Engineer: The target is a stress-response A/B barrel domain-containing protein from Gammaproteobacteria, and the binder is a nanobody. Where do they meet?

Target: MIRHILLIAFKPDTKPARIDAVRTAFLAIPHQVSGVTAVEWGENDSPEGRDDGFTHTVLMTFADEAARQRYLPHPDHDALKAIFRPVLARIIVLDYTLQAGDAVTV

Starting nanobody: QVQLQESGGGLVQAGGSLRLSCAASGYTFSTAMFGWYRQAPGKEREFVAAISDSGGTFYADSVKGRFTISRDNAKNTVYLQMNSLKPEDTAVYYCAASYIDGYDVYDYWGQGTQVTVSS

Here is the predicted structure of the unmutated complex.
């Protein structure tokens, strides 16, 4: 299981409708690409002042490496980028493979 | 810094073909996403086609099946092959590039090339 994390800053004055189109495109990915098992969209509400101006996050879950390899060149990922890249100012991408024992649920 | 220069525009009769070129110079070609946009007089600039760094392509519905975007990384050039041209394709065509350096996204636009399709 692979976590794919995006930290997003949009260009100044990006209209809310454009941001919502990006959100909708991300949330559609699990229905379009086999092995993408979850997508979460979040607006940053951290009170700590340590976010470096990033305003939004996406957390995507791949079932395995094969799913990640299908997603990266996928036509629906390219369609998402065509909506996303024109309004994107900054991005950080971090991935990790979840290992046995690296998660606790209470 | 990326600079983009379009060429290949001109006057063509309906049903004809043109090939637009976009020469890119500067920082990074191979990791950039490129697109073609067009703007007719009195209208907003509209998306025509895009090509990703992995070579995936995406088209506006109005041009699907008639236009083909391609890239030649060895020549730092993006192309738009336009077939079966219609008068409604008349516009200034702009090449655009988007690339990421560090955490920042940079966008660059060409000066545009005029395409005129006569009936």
């Amino acid at each position: 299981m692979i976590r794919h994390i995006l930290l997003i800053a949009f260009k100044p004055d990006t209209k809310p409708a454009r941001i919502d189109a990006v959100r909708t495109a991300f949330l559609a990915i699990p229905h379009q690409v086999s092995g993408v098992t979850a997508v979460e969209w979040g607006e940053n509400d951290s009170p700590e002042g340590r976010d470096d101006g990033f305003t939004h996050t996406v957390l995507m879950t791949f079932a395995d490496e094969a799913a990640r390899q299908r997603y990266l060149p996928h036509p629906d990922h390219d369609a998402l980028k065509a909506i996303f890249r024109p309004v994107l100012a900054r991005i950080i991408v971090l991935d990790y493979t979840l290992q046995a024992g690296d998660a606790v649920t209470v | 810094q990326v600079q983009l220069q379009e060429s290949g525009g001109g006057l063509v009769q309906a049903g004809g073909s043109l090939r637009l070129s976009c020469a890119a110079s500067g920082y990074t070609f191979s990791t950039a996403m490129f697109g073609w946009y067009r703007q007719a007089p009195g209208k907003e600039r509209e998306f025509v086609a895009a090509i990703s760094d992995s070579g995936g392509t995406f088209y506006a519905d109005s041009v699907k099946g008639r236009f083909t975007i391609s890239r030649d990384n060895a020549k730092n050039t993006v192309y738009l092959q336009m077939n079966s041209l219609k008068p409604e394709d008349t516009a200034v065509y702009y090449c655009a590039a988007s690339y990421i350096d560090g955490y920042d996204v940079y966008d660059y636009w060409g000066q545009g090339t005029q395409v005129t399709v006569s009936s």

Analyst: Mainly along a target helix bearing Asp78, Lys81, Ala82 and Arg85, and a strand from Ala89 to Ile92, with Lys11 nearby. Numbering is sequential along each chain, not an antibody scheme. All structures and effects on binding here are computed predictions rather than measurements. Each variant is compared with the parent sequence, the best design up to that point.

Engineer: What does Y103T/D104R do in CDR3?

Analyst: It is predicted to bind more tightly and becomes the parent sequence. Thr103 keeps the tyrosine's backbone hydrogen bond with target Ile91 and its contact with Ile92. Arg104 trades a salt bridge to target Arg90 for packing against that like charge, while binder Phe58 gains contact with Asp78. These contacts don't readily explain the improvement.

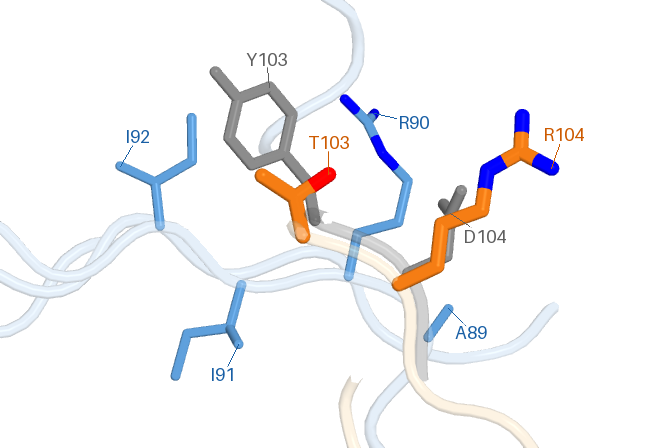
Y103T/D104R beside target Arg90, Ile91 and Ile92, with old side chains gray, new ones orange and target residues blue. These views use one predicted model apiece and draw its polar contacts as dashes; the text follows the consensus of the predictions, so the two can differ.

Engineer: And S54H/F58L in CDR2?

Analyst: Predicted binding is about the same, so the parent sequence stays. Position 54 exchanges a hydrogen bond to target Asp78 for contact with Pro73. Leu58 touches only target Ala79, where phenylalanine also reaches Asp78 and Ala82.

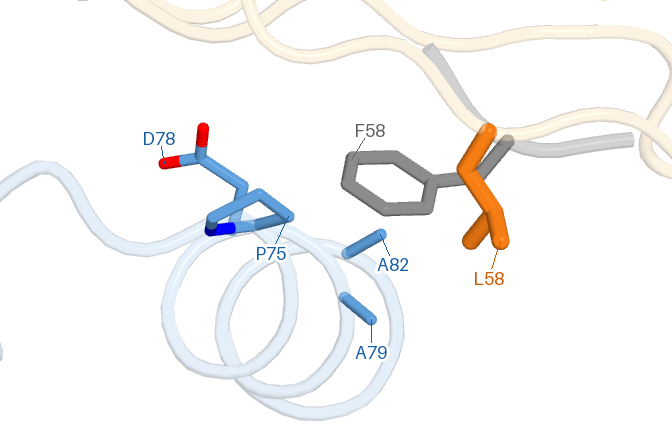
F58L with target Asp78, Ala79 and Ala82.

Engineer: What about G56K/I100Q, spanning CDR2 and CDR3?

Analyst: This variant is predicted to bind much more weakly, and it cannot be placed reliably. In the parent sequence, Gly56 grazes target Asp78 and Ile100 rests against Arg85 and Ile91. Either added bulk or lost hydrophobic packing could be responsible.

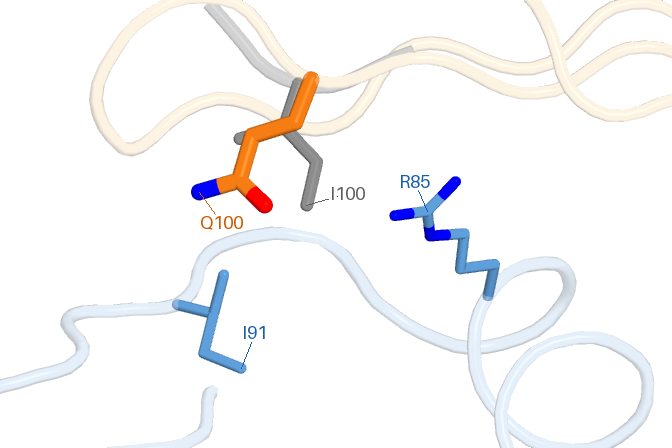
I100Q with target Arg85 and Ile91.

Engineer: How does I100L/D107T fare in CDR3?

Analyst: It is predicted to bind more weakly. Leu100 keeps target Ile91 but loses Arg85, and Thr107 offers Lys11 a hydrogen bond in place of a salt bridge. Binder Ser98 also loses its backbone hydrogen bond to Arg85. A looser hold on both basic residues may outweigh new packing elsewhere.

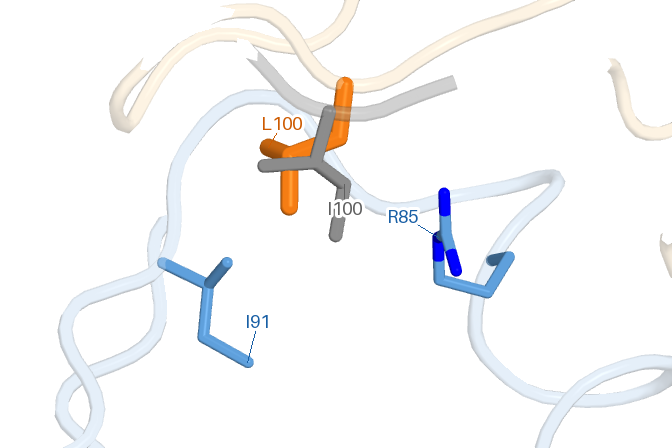
I100L with target Arg85 and Ile91.

Engineer: And I100D alone?

Analyst: The nanobody is predicted to bind much more weakly, with no dependable bound arrangement. Although target Arg85 is positive, this spot seems to need isoleucine's hydrocarbon packing rather than an opposite charge.

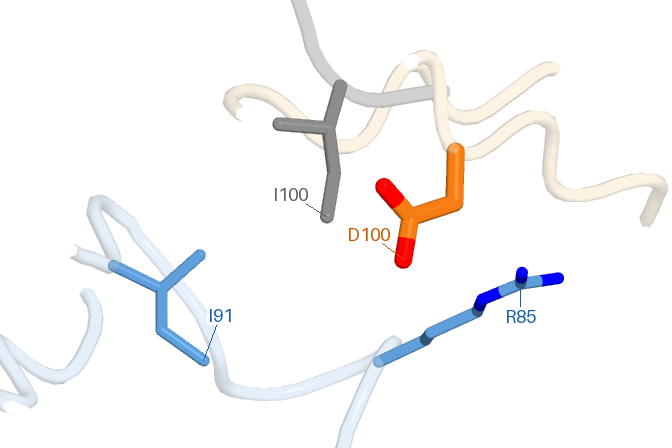
I100D with target Arg85 and Ile91.

Engineer: What happens with D53N/D107E, in CDR2 and CDR3?

Analyst: The pair is predicted to bind more weakly. Neutral Asn53 gives up the salt bridge to target Lys81, whereas Glu107 preserves the one to Lys11. That points toward position 53, though neither edit is isolated.

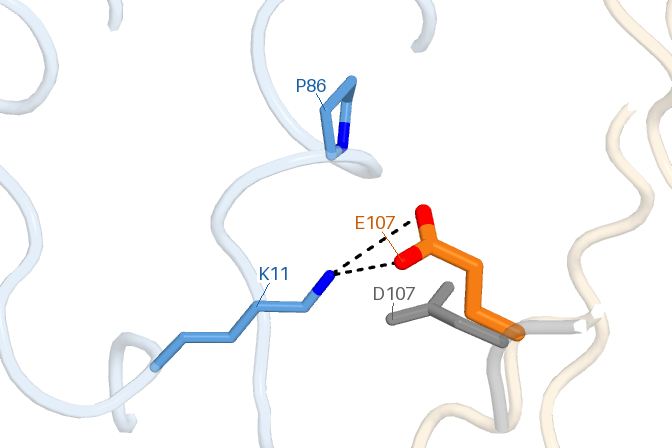
D107E with target Lys11 and Pro86.

Engineer: How about R104Q/V105Y in CDR3?

Analyst: It is predicted to bind much more weakly, and no convincing complex emerges. In the parent sequence, Arg104 lies against target Arg90, while Val105 fits against Leu88 and Ala89, pairing backbones with the latter. Tyrosine may be too large there, but the glutamine could contribute.

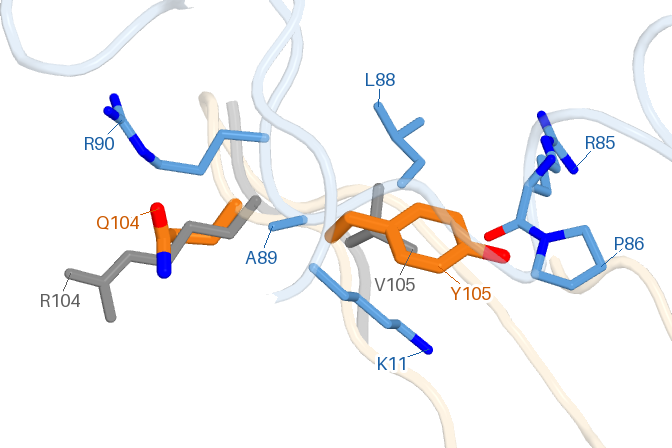
R104Q/V105Y with target Leu88, Ala89 and Arg90.

Engineer: And S52G/R104S, in CDR2 and CDR3?

Analyst: Predicted binding hardly changes, and the parent sequence is retained. Gly52 loses serine's hydrogen bond to target Asp78, and Ser104 only brushes Ala89 and Arg90. A new backbone hydrogen bond from binder Gly56 to Asp78 may compensate. Arginine at 104 appears dispensable here.

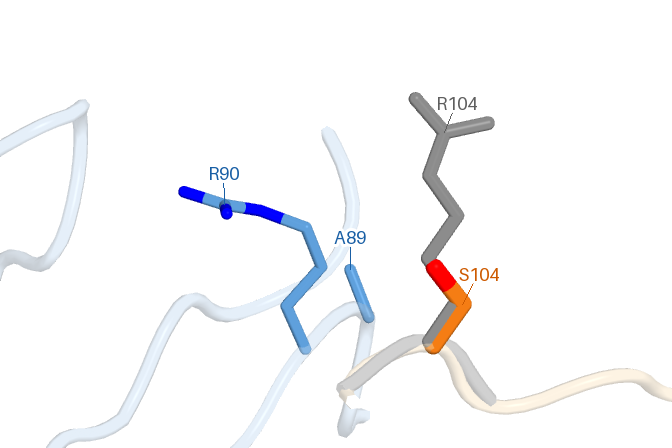
R104S with target Ala89 and Arg90.

Engineer: What does F58K/V105L do in those same loops?

Analyst: This variant is predicted to bind more weakly. Lys58 keeps target Ala82 but loses Asp78 and Ala79. Leu105 preserves the backbone bond with Ala89, yet its packing shifts from there to Arg85, which binder Ile100 stops touching. The larger leucine may be crowding Ile100, though either edit could matter.

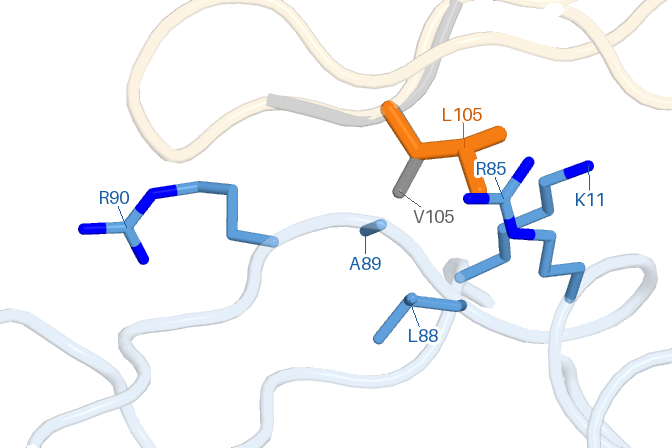
V105L with target Arg85, Leu88 and Ala89.

Engineer: And D53I/D107W?

Analyst: It is predicted to bind much more weakly, without a trustworthy placement. Hydrophobic side chains replace the acids that pair with target Lys81 and Lys11, plausibly leaving both lysines without partners.

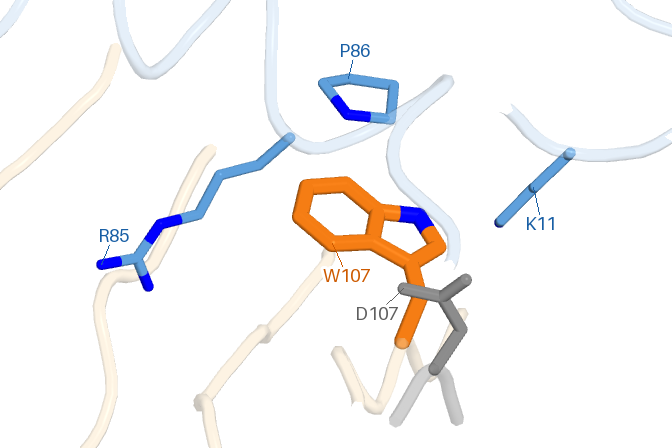
D107W with target Lys11, Arg85 and Pro86.

Engineer: What about S52T in CDR2?

Analyst: This single edit is predicted to make the nanobody bind more tightly, and it joins the parent sequence. Threonine keeps the hydrogen bond to target Asp78 and adds packing against it, probably thanks to its extra methyl group. The gain comes even though binder Ile100 loses contact with Ile91.

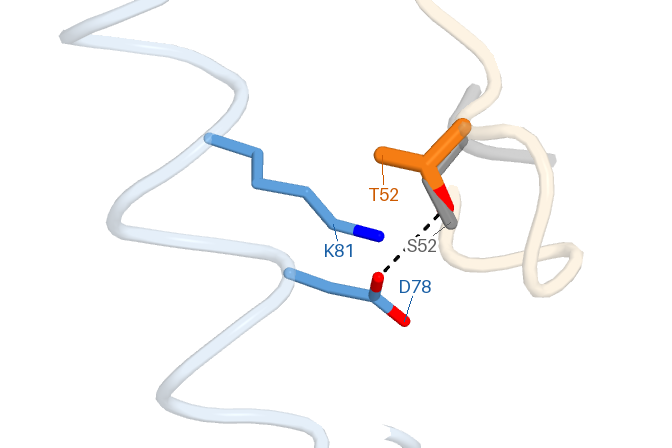
S52T with target Asp78 and Lys81.

Engineer: How does D101R/Y106T fare in CDR3?

Analyst: It is predicted to bind about as tightly and is not carried forward. Neither position consistently touches the target before or after, which may explain the tolerance. Elsewhere, binder Ser54 gains a hydrogen bond to Lys81.

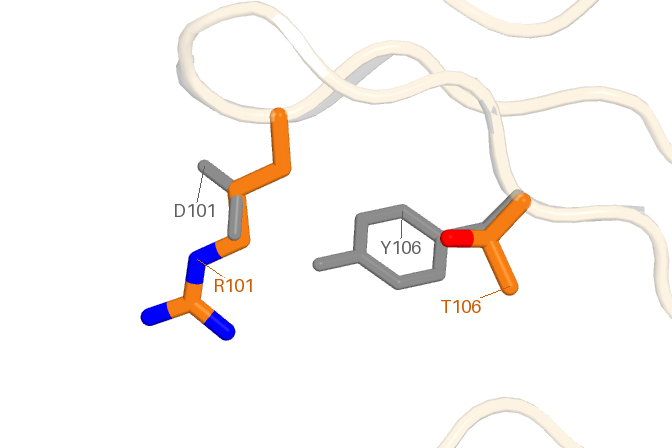
D101R/Y106T, with no target residue near enough to draw.

Engineer: And T31D/M33D in CDR1?

Analyst: That variant is predicted to bind much more weakly. Position 31 has no lasting contact either way. Met33 spans target Lys81, Ala82 and Arg85, whereas Asp33 engages only Arg85, forming a salt bridge as binder Asp53 now does too. Meanwhile Arg85 loses its hydrogen bonds with binder Ser98 and its packing with Ile100, so the new charge pairs may draw it away from CDR3.

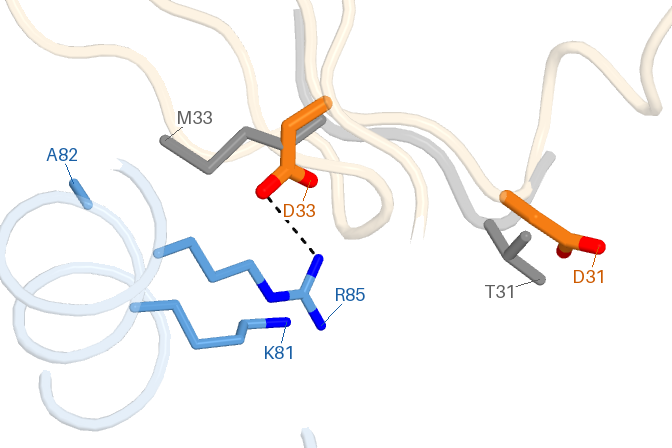
T31D/M33D with target Lys81, Ala82 and Arg85.

Engineer: What does I100D do with Thr52 present?

Analyst: Again it is predicted to bind much more weakly, with no reliable docking. Ile100 touches only target Arg85 in this parent sequence, reinforcing the inference that nonpolar packing matters there.

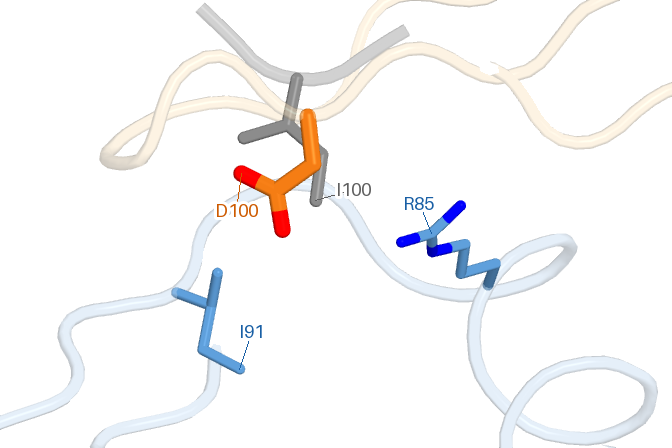
I100D beside target Arg85 and Ile91.

Engineer: And M33D/Y106T?

Analyst: Predicted binding is roughly level, so the parent sequence stands. Asp33 replaces methionine's packing with a salt bridge to target Arg85, and position 106 still lacks steady contact. The nanobody shifts, moving its Thr52 from Asp78 to Lys81 and Ala82 and bringing its Phe47 onto Pro86. M33D is therefore tolerable in some contexts and cannot simply be blamed for the T31D/M33D result.

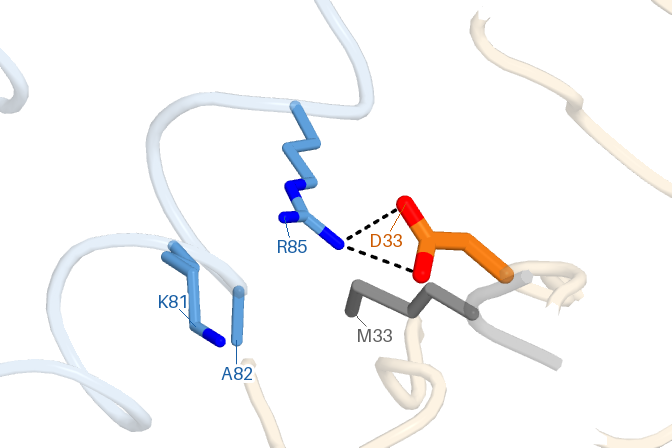
M33D with target Lys81, Ala82 and Arg85.

Engineer: What about F58N/Y106T?

Analyst: It is predicted to bind more tightly and becomes the parent sequence. Where Phe58 lies across target Asp78, Ala79 and Ala82, Asn58 hydrogen-bonds to the Ala82 backbone and nestles against Ala82 and Ile83. Binder Met33 and Phe47 gain contact with Pro86, and Phe47 also reaches Arg18. Thr106 makes no steady contact, so the small amide is the likelier cause, though it isn't isolated.

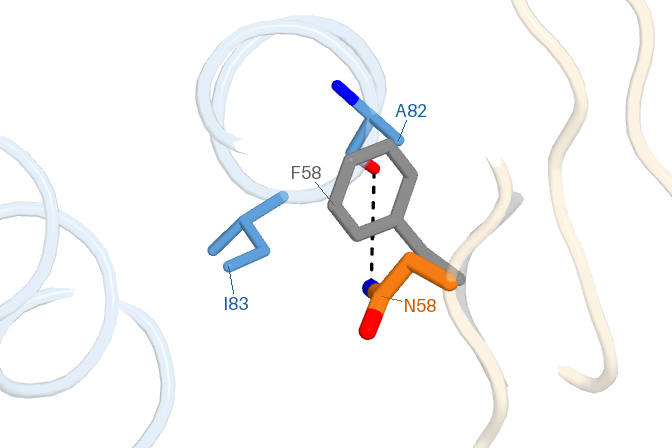
F58N with target Ala82 and Ile83, the old binder overlaid on the new pose.

Engineer: Which design is best overall?

Analyst: The one carrying S52T/F58N/Y103T/D104R/Y106T. It is predicted to bind much more tightly than the start, with moderate confidence in the modelled interface.

Final nanobody: QVQLQESGGGLVQAGGSLRLSCAASGYTFSTAMFGWYRQAPGKEREFVAAITDSGGTNYADSVKGRFTISRDNAKNTVYLQMNSLKPEDTAVYYCAASYIDGTRVTDYWGQGTQVTVSS

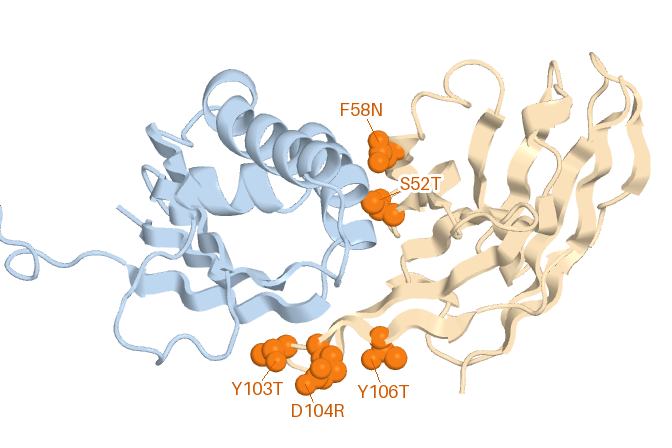
The final complex, with the target pale blue, the binder pale orange and side chains that differ from the start as orange spheres.

Engineer: What does this target want from a binder?

Analyst: Along the target helix, the predictions favor compact polar residues that both hydrogen-bond and pack: Thr52 against Asp78, and probably Asn58 against Ala82. They favor acids at binder positions 53 and 107, facing Lys81 and Lys11. Target Arg85 is best served by nonpolar Ile100, supported by Met33 and the Ser98 backbone. Along the target strand, binder Thr103 and a compact Val105 pair backbones with Ile91 and Ala89. Binder positions 101, 104 and 106 look more permissive.

The clearest thing to avoid is aspartate at 100. With less certainty, because the edits come in pairs, the predictions also disfavor glutamine or leucine at 100, larger side chains at 105, acids at both 31 and 33, and removing the charges that meet the target's lysines.